A glutamate, set in a loop between a proline and a pair of glycines, marked the binding site on this DUF3617 family protein from Methyloceanibacter. Other acidic residues lay in the surrounding loops, while the strands offered largely nonpolar side chains. The binder was a nanobody, numbered here sequentially along its chain. Every structure and binding effect described was computed, and none was measured.

Target sequence: MRHLLFGAALCTALLSAAPLHAAIDAVPSRKPGYWEITTVAPVSGMTKIKVCIGEDDDIVRPEGGDCTEPKLTPLNEGVIVDVVCTTKEGKQTISTTFTGDFDTRYHAILKTTFDPPLGAISHMGVNIDGKYLGPDCP

Starting nanobody: QVKLEESGGGLVQAGGSLRLSCAASGRTDSINSMGWFRQTPGKERELVAAIRTKDGTTHYADSVKGRFTISRDNAKSTVYLQMNSLKPEDTAVYYCAAAFWYLIFLYWGPGTQVTVSS

In silico complex, binder last:
Amino acid sequence: MRHLLFGAALCTALLSAAPLHAAIDAVPSRKPGYWEITTVAPVSGMTKIKVCIGEDDDIVRPEGGDCTEPKLTPLNEGVIVDVVCTTKEGKQTISTTFTGDFDTRYHAILKTTFDPPLGAISHMGVNIDGKYLGPDCP
Amino acid sequence: QVKLEESGGGLVQAGGSLRLSCAASGRTDSINSMGWFRQTPGKERELVAAIRTKDGTTHYADSVKGRFTISRDNAKSTVYLQMNSLKPEDTAVYYCAAAFWYLIFLYWGPGTQVTVSS
């Protein structure tokens, strides 16, 4: 009954933390199923939609652009994801702060910059709140 | 700025068909996706169908799959919703929407009423 057992208990505590850190290495994916998405943006105000999310979820970048690999900056309760995309219309810089979980409810603050500007808009902020409704899509 | 205008709504008997049109004007060369949403009183807007501008990939709500078809004419910046085998449950205000990000719709039309009588 001597001090070699304390080292094993610390290893057990460290193993409990490791699975959470592994999720920081990837862009978050929403649990497949039916979601309610609330979007707040300057040009559109507040909108709520319901959408079926599949297993090929990519919520941070435009389709079809040449984009950089996501740069991830871990937070205590979330992650910042940075992507730069080049399209025929110019460069778009996208920085998104994700918080919450992706099985029940998440929040995202998306900031994007357009060069050249998109009409009168050179930058825009979007608030997104996602709420899981269930596995069955109507 | 992007402006969306719907047309083609109206009253139709169950089992009938309607075709909705949505014309986009302004800076339409930046639209990534267009889609149709519907809303009944007291409920949130529901995605009905969407189409990507780049490759024409489509998405449908399960409740309309096989009955509704979304299509586009990129030369006119116009999308269409062909609605067949209409049911009373399809009665709603239908909104056209445009997005610069997939599934993030920032621009909305004023809406067009579709009423399906039994």

That glutamate, the target's E63, began in a salt bridge with binder R52. The nanobody's CDR3 supplied nonpolar contacts, and its framework leaned on target T47, K48 and I49. All edits were made to the nanobody.

The first trial, N32K with I104P, was predicted to impair binding. N32 in CDR1 had only grazed target E63, while I104 in CDR3 had rested on target I128. The variant could not be placed reliably. Proline may have distorted CDR3, although the lysine could also have been responsible.

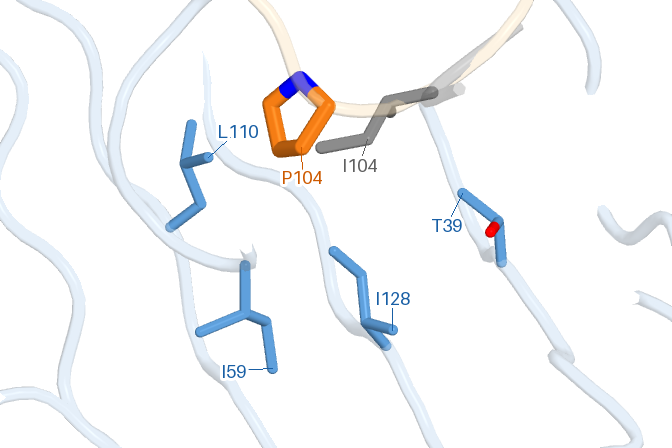
I104P with target T39, I59, L110 and I128, with the old side chain in gray, the new one in orange and target residues in blue. The close-ups each come from a single predicted structure, whose polar contacts are dashed; some don't hold up in repeat predictions, and the text doesn't count them.

S30G, R52Y, F105H and Y107R together brought a predicted loss. Binder S30, F105 and Y107 had made little or no contact, and the variant's placement was uncertain. One plausible cost was at CDR2 position 52, where a neutral tyrosine could not preserve the salt bridge to target E63.

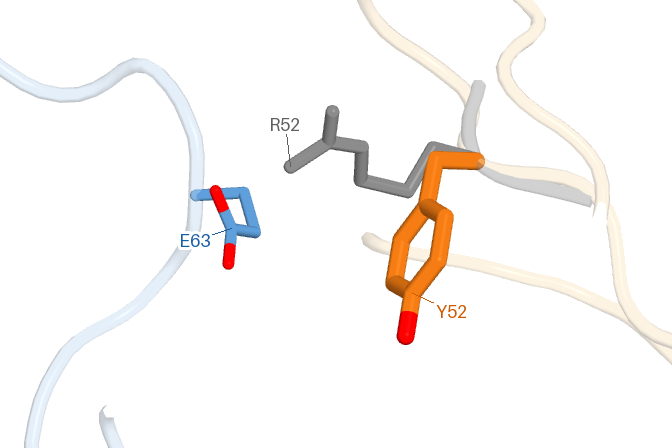
R52Y near target E63, with the variant laid onto the earlier design's pose.

D29S with K54R was predicted to improve binding, and the pair became the running best. In CDR1, D29 had held a negative charge against target E89, whereas serine hydrogen-bonded to it. In CDR2, R54 reached target E63, where the lysine had found no lasting partner, and binder N32 also settled against E63. Relief of repulsion and the added contacts may both have contributed.

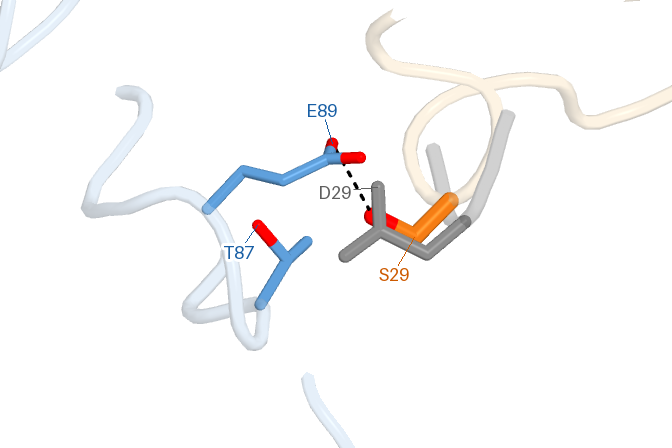
D29S near target T87 and E89, with the old binder laid onto the new pose.

R54K, F100P, W101R and Y102F were expected to hurt. In CDR3, F100 had lain against target Q92, T112 and F114, and W101 among target V60, P62, V83, I94 and L110. No dependable pose emerged. Putting proline and a charge into these largely nonpolar surroundings was probably costly, though the other edits could not be excluded.

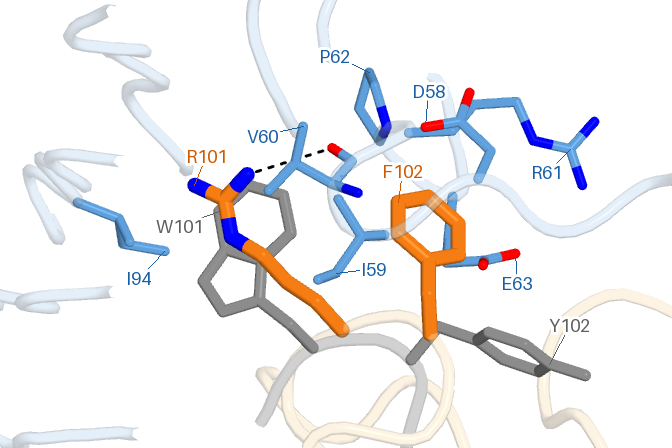
W101R and Y102F with target residues D58 through E63 and I94.

F100L with L106I left predicted binding essentially unchanged and was not kept. L100 retained target F114 but gave up Q92 and T112, while I106 met target M124 as the leucine had. Binder R52 lost its salt bridge to target E63, and binder T53 moved against that residue. These nonpolar replacements seemed to be tolerated together.

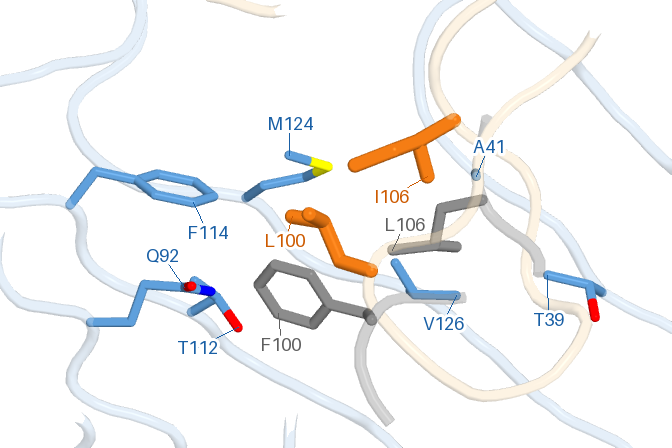
F100L and L106I with target residues including Q92, T112, F114 and M124.

D55R with W101Y gave a predicted gain and was carried forward. D55 in CDR2 had sat close to the like charge of target E63. Arginine instead formed a salt bridge with target D58 and a backbone hydrogen bond to E63. The smaller Y101 kept target P62 and I94 but covered less surface than tryptophan. Charge reversal beside an acidic loop was an attractive explanation, but neither edit was tested alone.

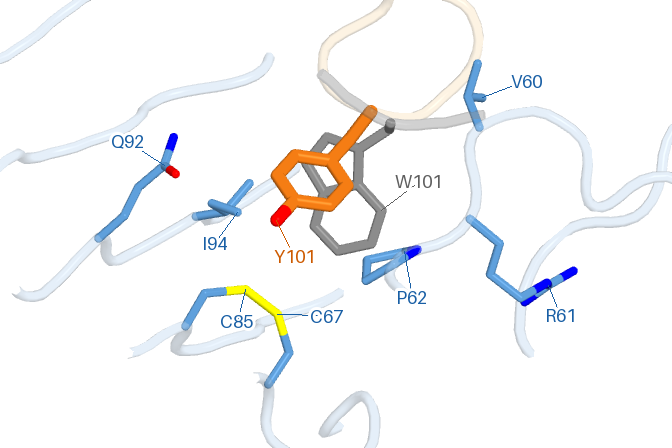
W101Y with target residues including V60, P62 and I94.

S29D and Y101W, both reversions, were predicted to impair binding. D29 exchanged the hydrogen bond to target E89 for a like-charge encounter. W101 touched target V60, P62 and V83 but not I94. The result was consistent with a penalty for acid beside E89, a preference for tyrosine at 101, or both.

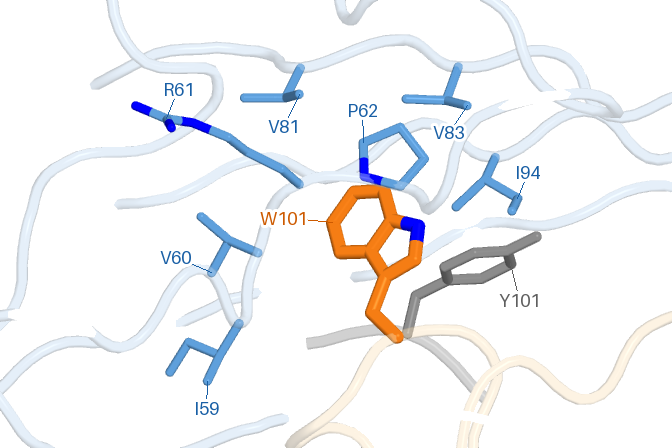
Y101W with target residues including V60, P62, V83 and I94.

For H59R with A99W, the prediction was a loss. H59 in CDR2 had hydrogen-bonded to the backbone of target C52, and arginine merely brushed C52 and I53. Neither residue at CDR3 position 99 engaged the target consistently. The missing hydrogen bond may have mattered, as may the added bulk within the nanobody.

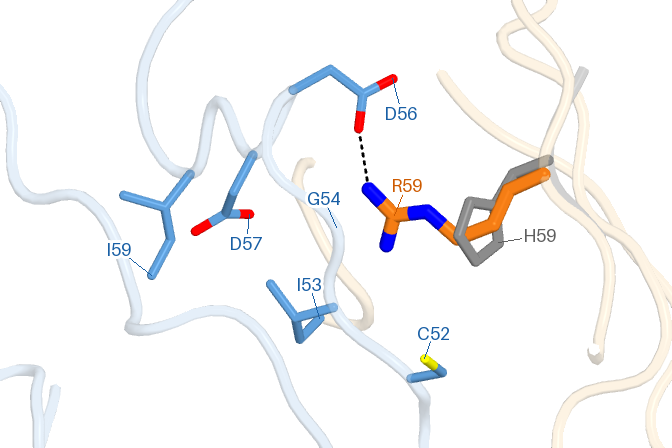
H59R with target residues including C52 and I53.

R54L with Y101W was expected to hurt. L54 stayed against target E63 and hydrogen-bonded to it through the backbone, but carried no complementary charge. W101 regained its broad nonpolar footprint. The pose shifted, and binder F37 and L47 lost target I49 and V51, respectively. More contact at position 101 had not sufficed for a better prediction.

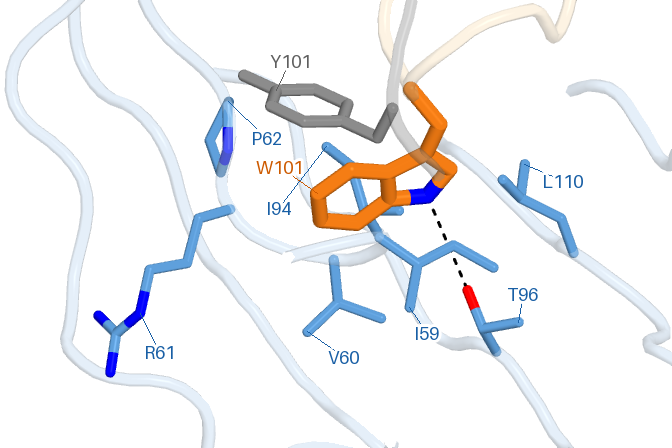
Y101W with target residues including V60, P62, I94 and L110.

S29Y, H59Y, Y102V and L103Y produced a predicted loss. In a shifted pose, Y29 lay along target T87, K88 and E89, bonding to E89 through its backbone. Y59 met target I49 and K50 but lost the hydrogen bond to C52. Y103 also met I49, and V102 remained unengaged. The new aromatic contacts apparently did not repay what was disturbed.

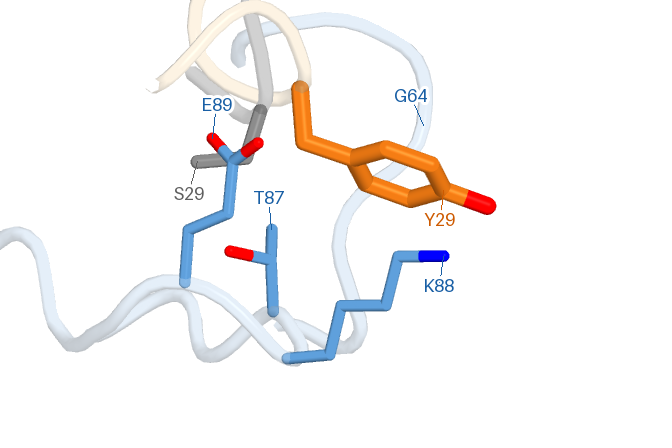
S29Y with target G64, T87, K88 and E89.

R52S, R54K, F100R and L106S were predicted to impair binding severely. Both altered arginines had engaged target E63, F100 had rested on target L110 and T112, and L106 had been peripheral. No reliable placement was found. Removing a salt bridge while charging a nonpolar position may have undermined both kinds of recognition at once.

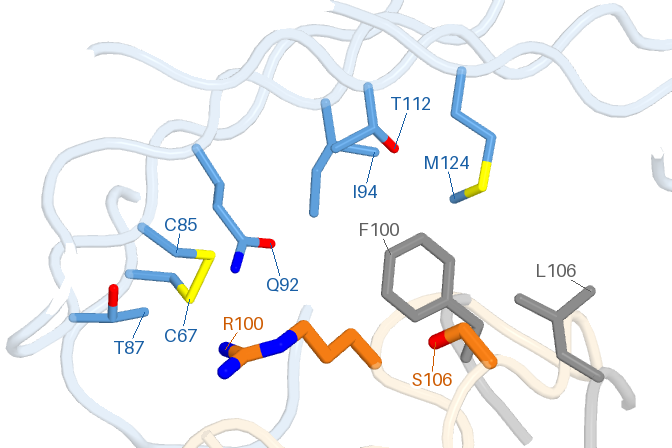
F100R and L106S with target residues including Q92, I94, T112 and M124.

S30F, R52K, T57I and Y102D yielded a large predicted gain and became the running best. S30 in CDR1 had scarcely reached target Q92. Phenylalanine nestled among target C85 to T87, E89 to Q92, and F114. Binder K52 stayed against target E63 but now formed its salt bridge with target D57, and binder I57 gained contact with target D56. Binder D102 paired with target R30, where tyrosine had lacked a partner.

The pose shifted, bringing binder R27 onto target P116. Filling the space around position 30 and pairing charges probably outweighed the new like-charge approaches, binder K52 to target R30 and binder D102 to target D57. No single edit could be credited.

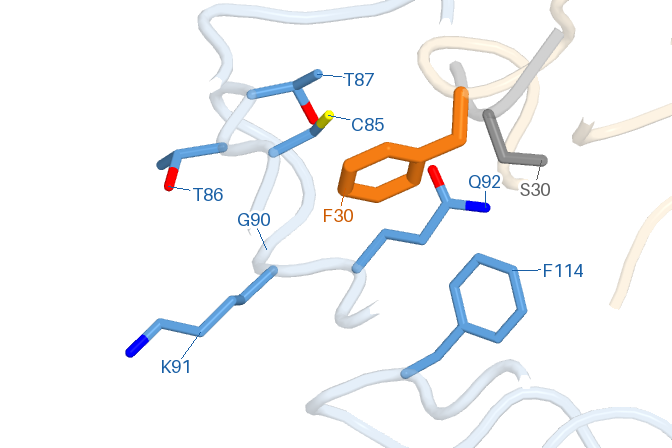
S30F with target C85, T86, T87, G90, K91, Q92 and F114.

T28R, F30W, T53K and F100M were expected to hurt. R28 preserved a backbone hydrogen bond to target E89, and K53 remained marginal. W30 touched only target F114 and L118, suggesting that the larger ring did not fit the phenylalanine's niche. M100 lay against target I94 and L110, without the backbone hydrogen bond that F100 had made to Q92.

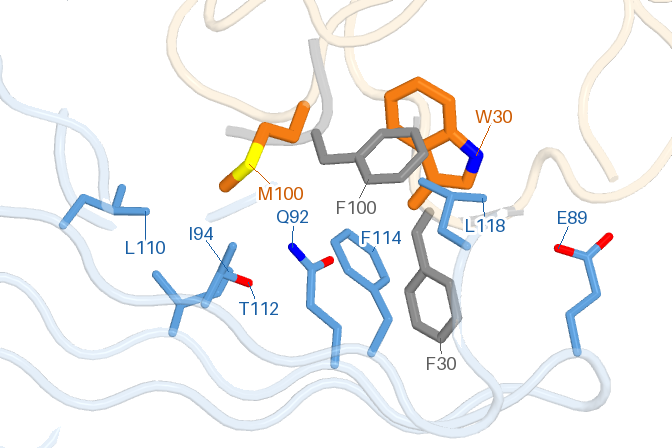
F30W and F100M with target residues including Q92, I94, F114 and L118.

R54K with I104L led to a large predicted loss. K54 remained against target E63 but lost a hydrogen bond to its backbone, while L104 touched target T39 and I128 just as isoleucine had. Binder F30 slipped from target C85 and T86, and binder F100 lost its bond to Q92. These modest changes did not fully explain so large an effect.

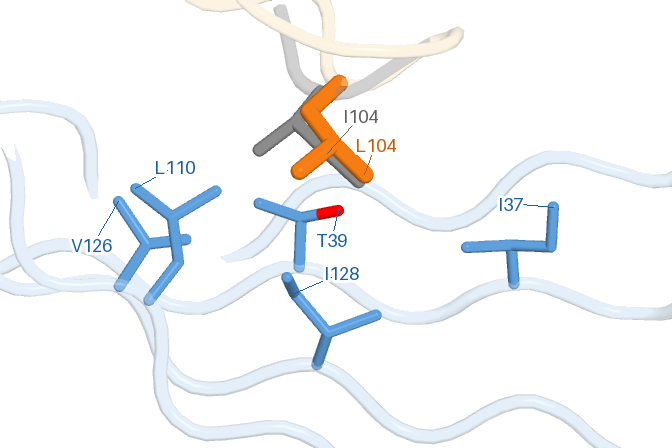
I104L with target I37, T39, L110, V126 and I128.

R27M with L106F was predicted to impair binding. R27 in CDR1 had hydrogen-bonded to the backbone of target P116 and P117. Methionine kept contact with target E89 and L118 but could not supply those bonds. F106 met target M124 instead of I121, and binder S29 and F30 each lost contacts, suggesting a loosened CDR1.

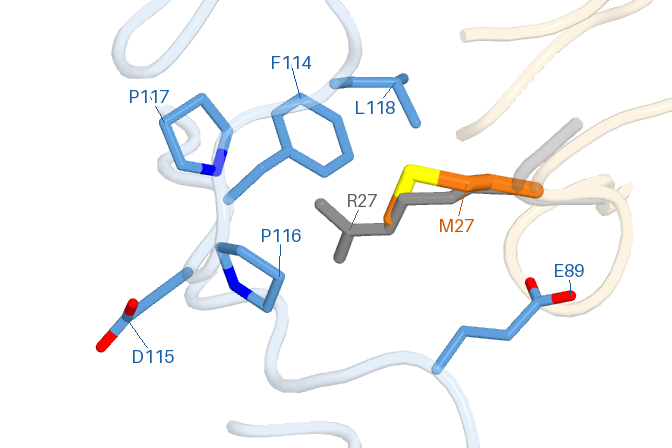
R27M with target E89 and residues F114 through L118.

I104V with L106N registered a predicted loss. The shorter V104 kept target I128 but no longer reached T39. Polar N106 let go of target I121, as did its binder neighbor Y107. Reduced nonpolar coverage was the likely cost.

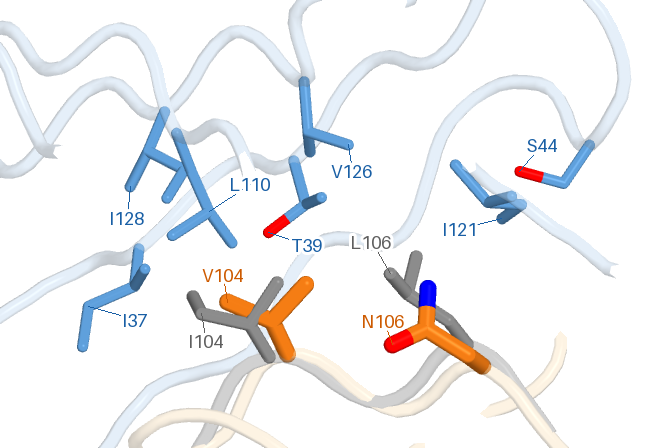
I104V and L106N with target residues including T39, I121 and I128.

The best design overall came from the twelfth trial. It carried D29S, S30F, R52K, K54R, D55R, T57I, W101Y and Y102D, had a confidently modelled interface, and was predicted to bind far better than the start.

Final nanobody: QVKLEESGGGLVQAGGSLRLSCAASGRTSFINSMGWFRQTPGKERELVAAIKTRRGITHYADSVKGRFTISRDNAKSTVYLQMNSLKPEDTAVYYCAAAFYDLIFLYWGPGTQVTVSS

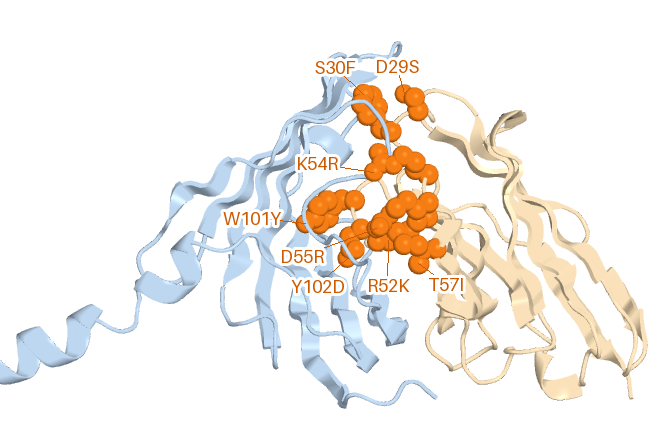
The final complex, with the target in pale blue, the binder in pale orange and side chains that differ from the start as orange spheres.

Because edits came in groups, the preferences of individual positions remained inferences. In CDR1, the predictions favored arginine at 27 for the backbone of target P116 and P117, a small hydrogen-bonding residue at 29 beside target E89, and phenylalanine at 30 between target C85, Q92 and F114. In CDR2, they favored a positive charge at 52 and arginines at 54 and 55, facing the target's acidic D56 to E63 loop, with histidine at 59 for the backbone of target C52.

In CDR3, they favored a nonpolar residue at 100 near target F114, tyrosine at 101 against target I94 and L110, aspartate at 102 opposite target R30, isoleucine at 104 on target T39 and I128, and an aliphatic residue at 106 by target I121. They weighed against acids beside target E63 or E89, charges or proline at the nonpolar CDR3 positions, and extra bulk at 30. Even the conservative pairing of R54K and I104L carried a heavy predicted cost.